# Designing a minibinder against antitoxin YezG

The binder covers a largely helical surface of antitoxin YezG, where exposed hydrophobic side chains lie among acidic ones, bordered by loops.

Target sequence: MEEKLNEFYKGIAFQVTKMIPEEWDEVKIYGEVNPSAKTIFFYYLPAGVNEPIYSQTIPDKFSISAIDYLEAEDELSFLIEDLWDYTKGNYNEVWNNFTMSISKEGKLLVDFNYDLNEEDNPTKTRIIWAYQHFGLVPTSQYGKDLLDEYLGNNQTSID

Starting binder, 73 residues: MTEEELRKILEETFKDAEPFAEPTPEELAAVGFVYQQLGGNERKLRNLVNKEIEDLEIKYETRRAIDVYFDKR

The predicted pose of the binder on its target:
């Protein structure tokens, strides 16, 4: 029963591992599946480095062709949609986004979020997620303002 | 302007984008123009690029320029 679910998780993890062209300590993947948008990105910590790398910068950082990168991203998107279809069809679970965490030791954690993402601002969504998972604070004023909006609206979480 | 016209502006702007180079002022200006024509709606801007641009090199370079555009605001 759980074997099929683990196959989806391993497929996703394997695909992301192929997309990272260096040794790494940790990867965290965000996938959002909803009628209006499919948002997918990941960040990873290069081996021995405390500063995470945003997935969309990989082609420029490593001189990887845009075609190769986007084809790999499309495969990742397909795998995440397959997981979504499977969980809906077999467990009656309709999640809106998930986070998958992968350590270099092979520890894999999956967290499904069933709440609608009411933010319709993709940059804000990514900035908030990166703050929550890596403690990243954006360097631009626009990004800082977006993060501050979130932190002010979540009046109990900053104490 | 129509979304088709805006898509063509992005495609014409980014067809010769230099791989691995910083976006040019002209490229960032085109992103800003299209963004404003879409009512300052980032979701519409990203959907236009992701859903309507078929050329993967143009799509990637436009995505990267959009990230830089917002990163400089």
């Amino acid at each position: 029963m759980e074997e099929k679910l683990n196959e989806f998780y391993k497929g996703i993890a394997f695909q992301v591992t192929k997309m990272i062209p260096e040794e790494w300590d940790e990867v965290k993947i965000y996938g959002e599946v909803n009628p209006s948008a499919k948002t997918i990105f990941f960040y990873y910590l290069p081996a021995g480095v405390n500063e995470p790398i945003y997935s969309q910068t990989i082609p420029d950082k490593f001189s990887i062709s845009a075609i190769d990168y986007l084809e790999a991203e499309d495969e990742l998107s397909f795998l995440i949609e397959d997981l979504w279809d499977y969980t809906k069809g077999n467990y009656n679970e309709v999640w809106n986004n998930f986070t998958m965490s992968i350590s270099k030791e092979g520890k894999l954690l999956v967290d499904f979020n069933y709440d609608l993402n009411e933010e319709d601002n993709p940059t804000k969504t990514r900035i908030i997620w990166a703050y929550q998972h890596f403690g990243l604070v954006p360097t631009s004023q626009y990004g800082k303002d977006l993060l501050d909006e979130y932190l002010g609206n979540n009046q109990t979480s900053i104490d | 302007m129509t979304e088709e016209e805006l898509r063509k502006i992005l495609e014409e702007t980014f067809k010769d984008a230099e791989p691995f180079a910083e976006p040019t002022p002209e490229e960032l200006a085109a992103v800003g123009f299209v963004y404003q024509q879409l009512g300052g709606n980032e979701r519409k801007l990203r959907n236009l690029v992701n859903k309507e641009i078929e050329d993967l090199e143009i799509k990637y370079e436009t995505r990267r320029a959009i990230d830089v555009y917002f990163d400089k605001r």

All structures and binding outcomes here are computed, and none has been measured. Each round makes substitutions in the reference, the best binder so far. Substituted residues belong to the binder, and their contact partners to the target.

## Round 1: R43I+R63T+D67W

Problem: Is this variant a predicted improvement or a regression?

Solution: A large regression. In the reference, Arg43 (helix 3) and Arg63 (helix 4) form salt bridges with target Asp120 and Glu73, while binder Asp67 only grazes the surface. The variant cannot be placed reliably, plausibly because both positive charges are gone.

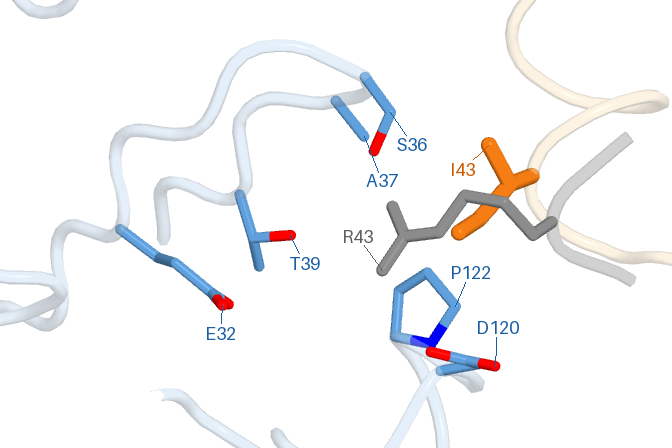
R43I, old side chain gray and new orange, with target residues including Ala37, Asp120 and Pro122 in blue. These views use one predicted model apiece and draw its polar contacts as dashes; the discussion ignores those that don't recur across predictions.

## Round 2: L56K+K72T

Problem: Would you keep this variant or drop it?

Solution: Keep it as the reference; predicted binding improves. On helix 4, Lys56 retains leucine's packing against target Ile67 and Leu70, reaches Glu71 and pairs with Asp74, suiting a greasy patch with an acidic rim. Thr72, replacing an unengaged lysine, meets target Thr123, Arg126 and Tyr142. Either substitution could be responsible.

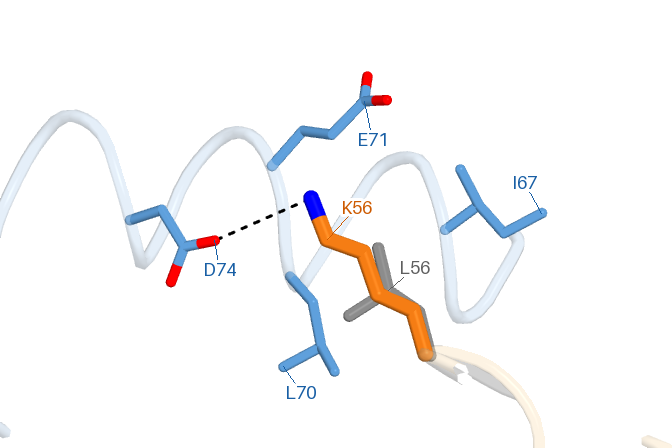
L56K with target Ile67, Leu70, Glu71 and Asp74.

## Round 3: F20Y+K51G

Problem: Is this variant expected to keep, gain or lose binding?

Solution: Likely to lose a great deal. Loop residue Tyr20 trades phenylalanine's packing against target Ser63 and Ile64 for a hydrogen bond to the Ile64 backbone. Gly51 gives up lysine's bond to the target Ser36 backbone and may loosen helix 3.

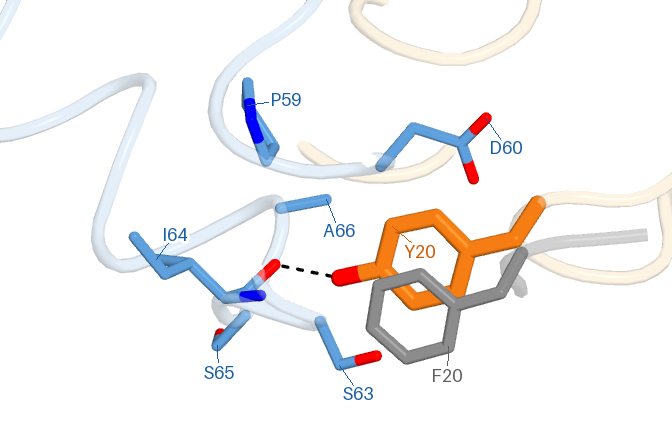
F20Y with target Pro59, Asp60, Ser63 and Ile64.

## Round 4: E42Q+D67N+R73I

Problem: Does predicted binding improve or regress?

Solution: It regresses sharply. Terminal Ile73 moves to target Tyr142, abandoning arginine's links to Gln56, Thr57 and Asp60, which may be the main cost. Gln42 (helix 3) bonds to target Asn121 in place of Tyr142, and binder position 67 stays peripheral.

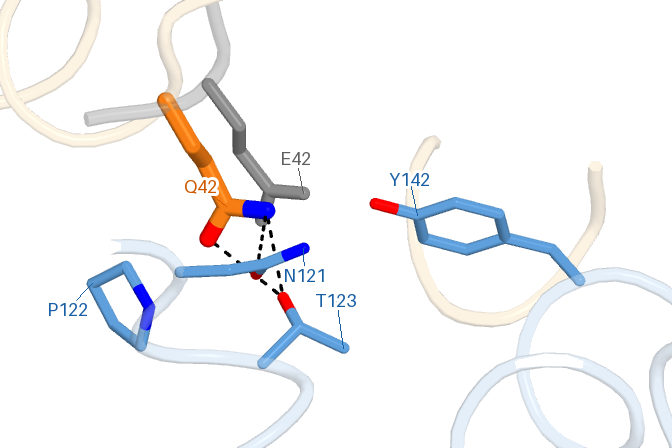
E42Q with target Asn121, Pro122, Thr123 and Tyr142.

## Round 5: K59L+R64K

Problem: Should this pair be kept or dropped?

Solution: Kept; modelled binding improves, making this the reference. On helix 4, Leu59 rests against target Leu70 as lysine did, and Lys64 preserves arginine's salt bridge with target Asp60. Leucine may suit its hydrophobic neighbour better, but the unchanged contacts do not explain the gain.

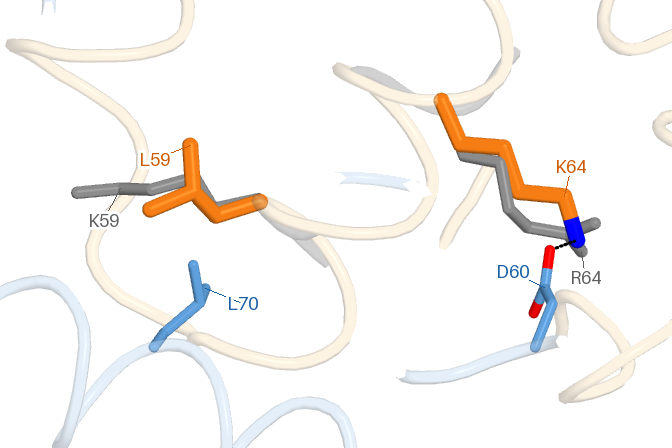
R64K and K59L with target Asp60 and Leu70.

## Round 6: R43V+Y60N

Problem: Should we expect binding to hold, rise or fall?

Solution: Expect a steep fall. Val43 loses arginine's salt bridge with target Asp120, and Asn60 (helix 4) loses tyrosine's hold on target Gln56, Pro59, Ala66, Tyr69 and Leu70. The binder settles differently, with Val43 occupying that patch.

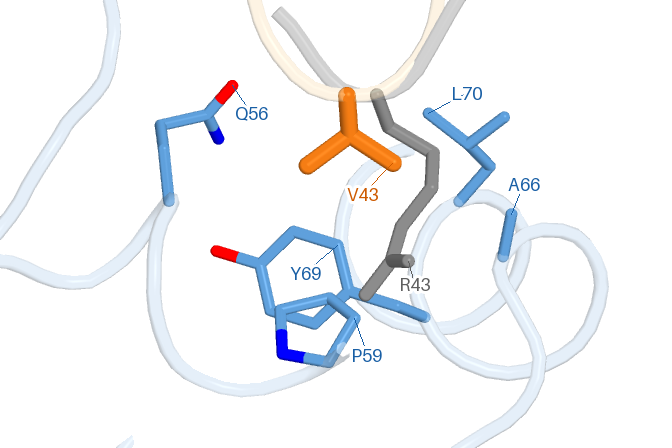
R43V, with the old binder laid onto the new pose, beside target Gln56, Pro59, Ala66, Tyr69 and Leu70.

## Round 7: F20V+K56R

Problem: Is this an improvement or a regression in computed binding?

Solution: Neither; it performs on par, and the reference stands. Arg56 preserves lysine's salt bridge with target Asp74. Val20 exchanges the ring's packing for a backbone hydrogen bond to target Asp60, perhaps offsetting the loss.

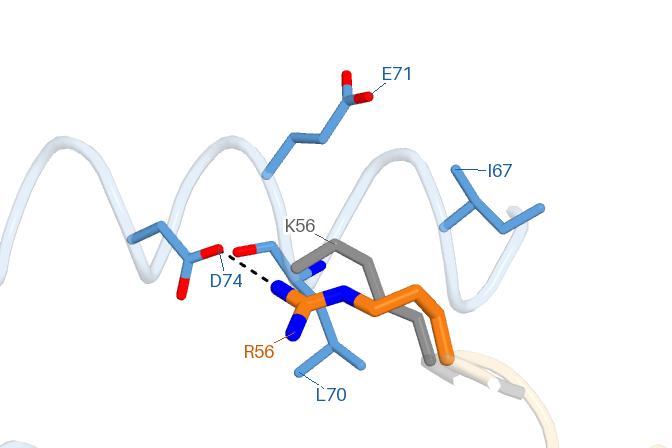
K56R with target Ile67, Leu70, Glu71 and Asp74.

## Round 8: R43H+R73N

Problem: Would you keep these substitutions or drop them?

Solution: Drop them; predicted binding suffers. His43 still touches target Asp120 but lacks arginine's salt bridge. Asn73 loses the bridge to target Asp60 and merely brushes Gln141 and Tyr142. Shorter, largely neutral side chains probably serve these acidic sites less well.

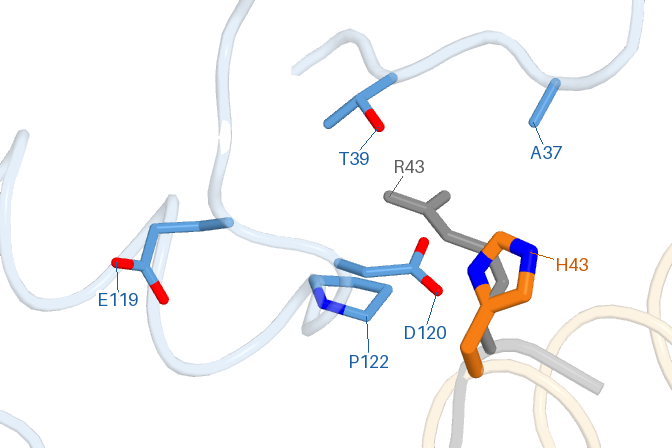
R43H with target Ala37, Asp120 and Pro122.

## Round 9: E42R+E57D+L59R

Problem: Is binding predicted to be kept, gained or lost?

Solution: Lost, by a wide margin. In the reference, Glu42 bonds to target Thr123 and Tyr142, while Glu57 and Leu59 on helix 4 lie against target Ile67 and Leu70. No dependable arrangement emerges for the variant, so contacts cannot identify the cause.

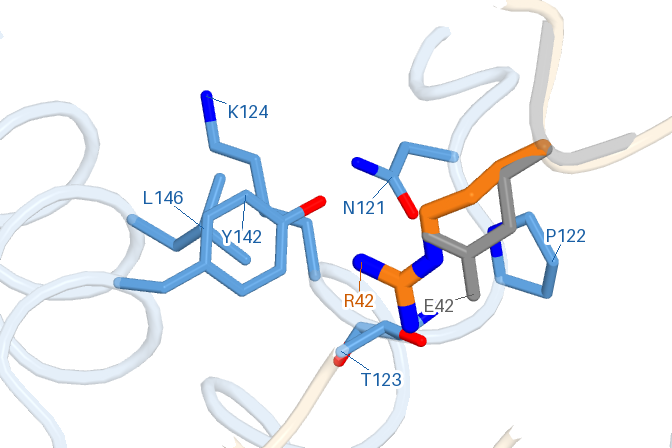
E42R, laid onto the earlier design's pose, with target Pro122, Thr123 and Tyr142.

## Round 10: T13V+K64R+T72V

Problem: Is modelled binding better or worse than the reference's?

Solution: Far worse. Val72 packs like threonine but lacks the hydroxyl that bonds to target Arg126, and binder Arg73 loses its links to target Gln56, Thr57 and Asp60. Both losses may contribute. Arg64 keeps the Asp60 salt bridge, and position 13 (helix 1) remains outside the interface.

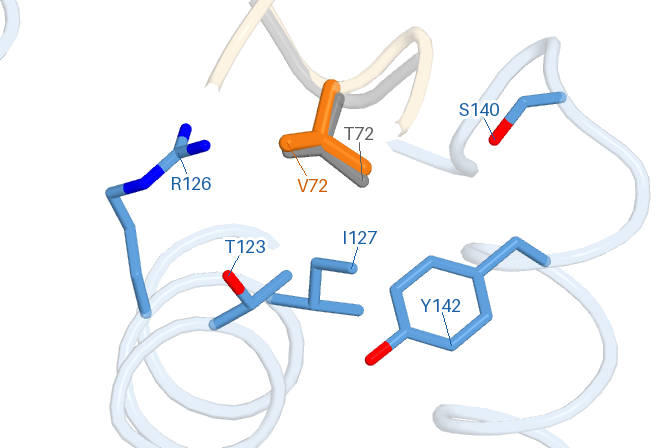
T72V with target Thr123, Arg126 and Tyr142.

## Round 11: F20Y+E57Q+V68Y

Problem: Is this a variant to keep or to drop?

Solution: Keep it as the reference; predicted binding improves. Tyr20 retains phenylalanine's packing, adds target Asp60, and hydrogen-bonds to the Ser63 and Ile64 backbones. Gln57 eases away from target Ile67, and position 68 (helix 4) still has no stable partner. The Tyr20 hydroxyl plausibly helps, though round 3 shows that it guarantees nothing.

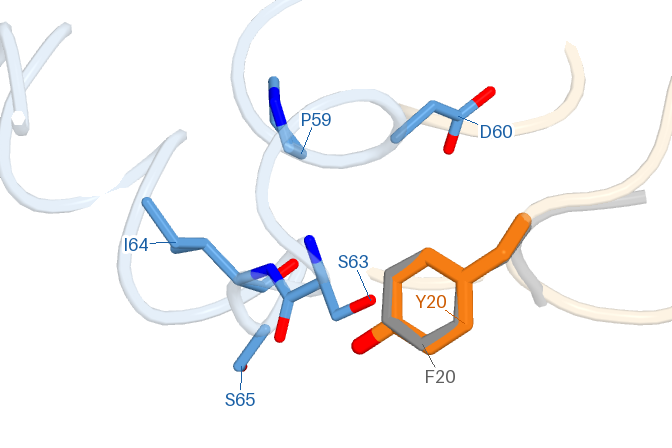
F20Y with target Pro59, Asp60, Ser63 and Ile64.

## Round 12: Y20F+K56L+K64R

Problem: Are these reversions expected to keep, gain or lose binding?

Solution: Likely to lose binding. Phe20 cannot bond to the target Ser63 and Ile64 backbones as tyrosine does, and Leu56 forfeits the Asp74 salt bridge. Arg64 still pairs with target Asp60. Much of the packing survives, suggesting that the polar contacts matter.

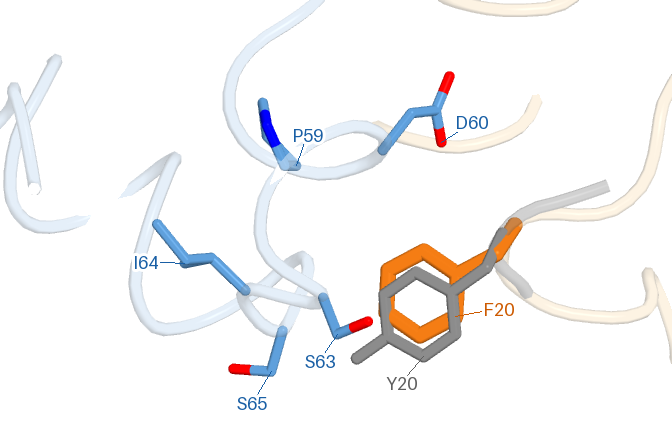
Y20F with target Pro59, Asp60, Ser63 and Ile64.

## Round 13: T13V+K64R

Problem: Is this pair a predicted improvement or a regression?

Solution: A regression. Position 13 stays off the target, and Arg64 contacts target Asp60 just as lysine does. These contacts do not explain the decline, though small shifts elsewhere might.

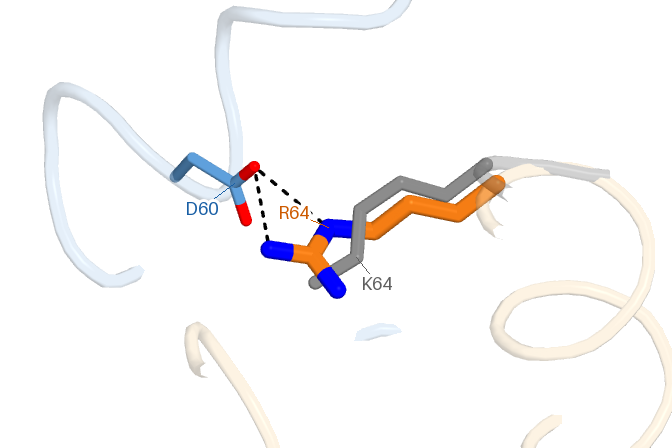
K64R with target Asp60.

## Round 14: R46I+Y60V

Problem: Would you carry this variant forward or drop it?

Solution: Drop it; computed binding suffers badly. Val60 still touches target Ala66 and Leu70 and adds Ile67, but loses tyrosine's reach to Pro59 and the Gln56 backbone. Ile46 (helix 3) loses arginine's bond to target Thr123 and most contact with Pro122. Both replacements may be too short and nonpolar.

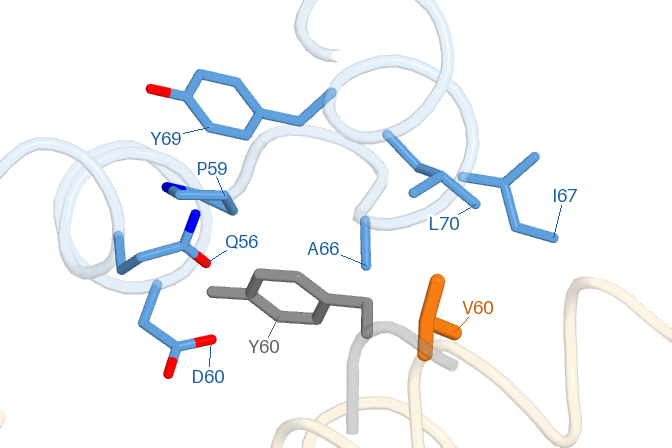
Y60V with target Gln56, Pro59, Ala66, Ile67 and Leu70.

## Round 15: E42F+R46G+K56R

Problem: Should this variant keep, gain or lose binding?

Solution: It is expected to lose binding. Phe42 lies against target Asn121, Pro122 and Thr123 without glutamate's hydrogen bonds, and Gly46 loses arginine's contacts altogether. Arg56 keeps the bridge to target Asp74 but leaves Ile67. The missing bonds to target Thr123 are a plausible cause.

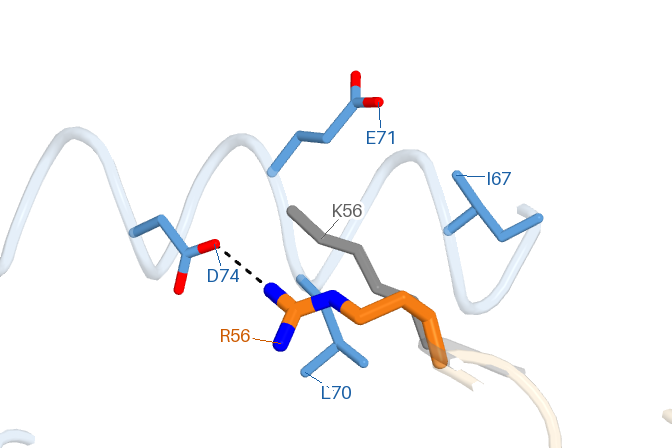
K56R with target Ile67, Leu70, Glu71 and Asp74.

## Round 16: R43N+T72Y

Problem: Does modelled binding improve or regress?

Solution: It regresses greatly. Asn43 keeps arginine's packing against target Ala37 and Pro122 but loses the Asp120 salt bridge. Tyr72 reaches target Tyr54 and Arg126, whereas threonine in this reference only skims Ser140. That added packing apparently cannot compensate, and binder Tyr20 also loses its hydrogen bonds.

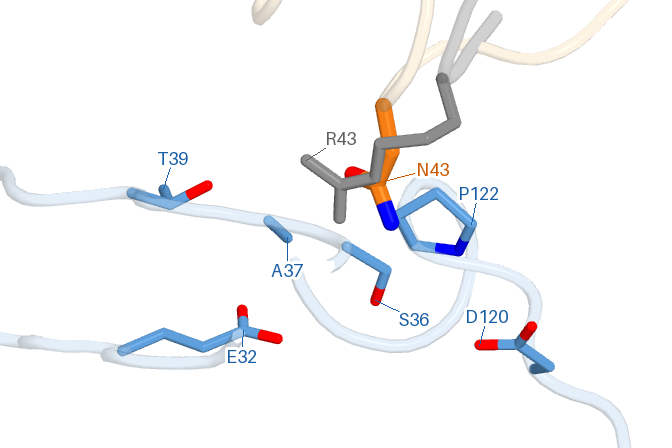
R43N with target Ala37, Asp120 and Pro122.

## The resulting design: F20Y+L56K+E57Q+K59L+R64K+V68Y+K72T

The best design combines rounds 2, 5 and 11. Its interface is confidently modelled, and its predicted binding is far better than the starting binder's.

Final sequence: MTEEELRKILEETFKDAEPYAEPTPEELAAVGFVYQQLGGNERKLRNLVNKEIEDKQILYETRKAIDYYFDTR

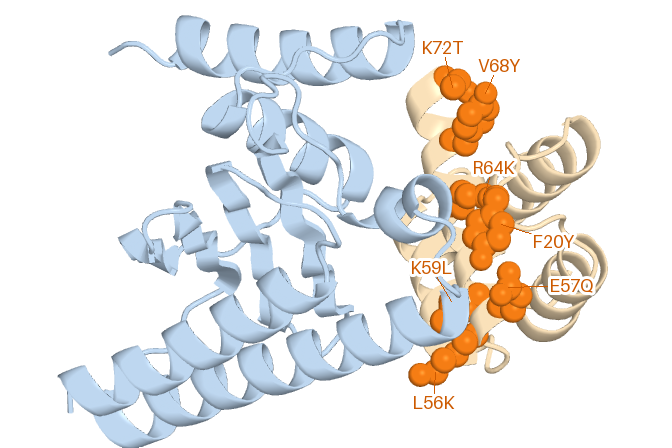
The whole final complex, target pale blue and binder pale orange, with side chains that differ from the start as orange spheres.

## What does YezG want from a binder?

Substitutions always come in groups here, so single-position preferences are inferences. The predictions favor long, positive binder side chains facing target acids: Arg43 at Asp120, Lys56 at Asp74, Arg63 at Glu73 and Lys64 at Asp60. Every variant replacing Arg43 fares worse, as does every variant restoring Arg64.

They also favor side chains that both pack and hydrogen-bond: binder Tyr60 on the patch around target Pro59, Ala66 and Leu70, binder Glu42 and Arg46 at target Pro122 and Thr123, and, depending on context, binder Tyr20 beside target Ser63 and Ile64. Binder Leu59 offers a hydrophobic partner to target Leu70, while polar Thr72 and Arg73 are preferred at the binder's tail.

The predictions argue against removing salt bridges, shrinking binder Tyr60, putting glycine at helix 3 contact positions, or trading hydrogen bonds for hydrophobic bulk alone.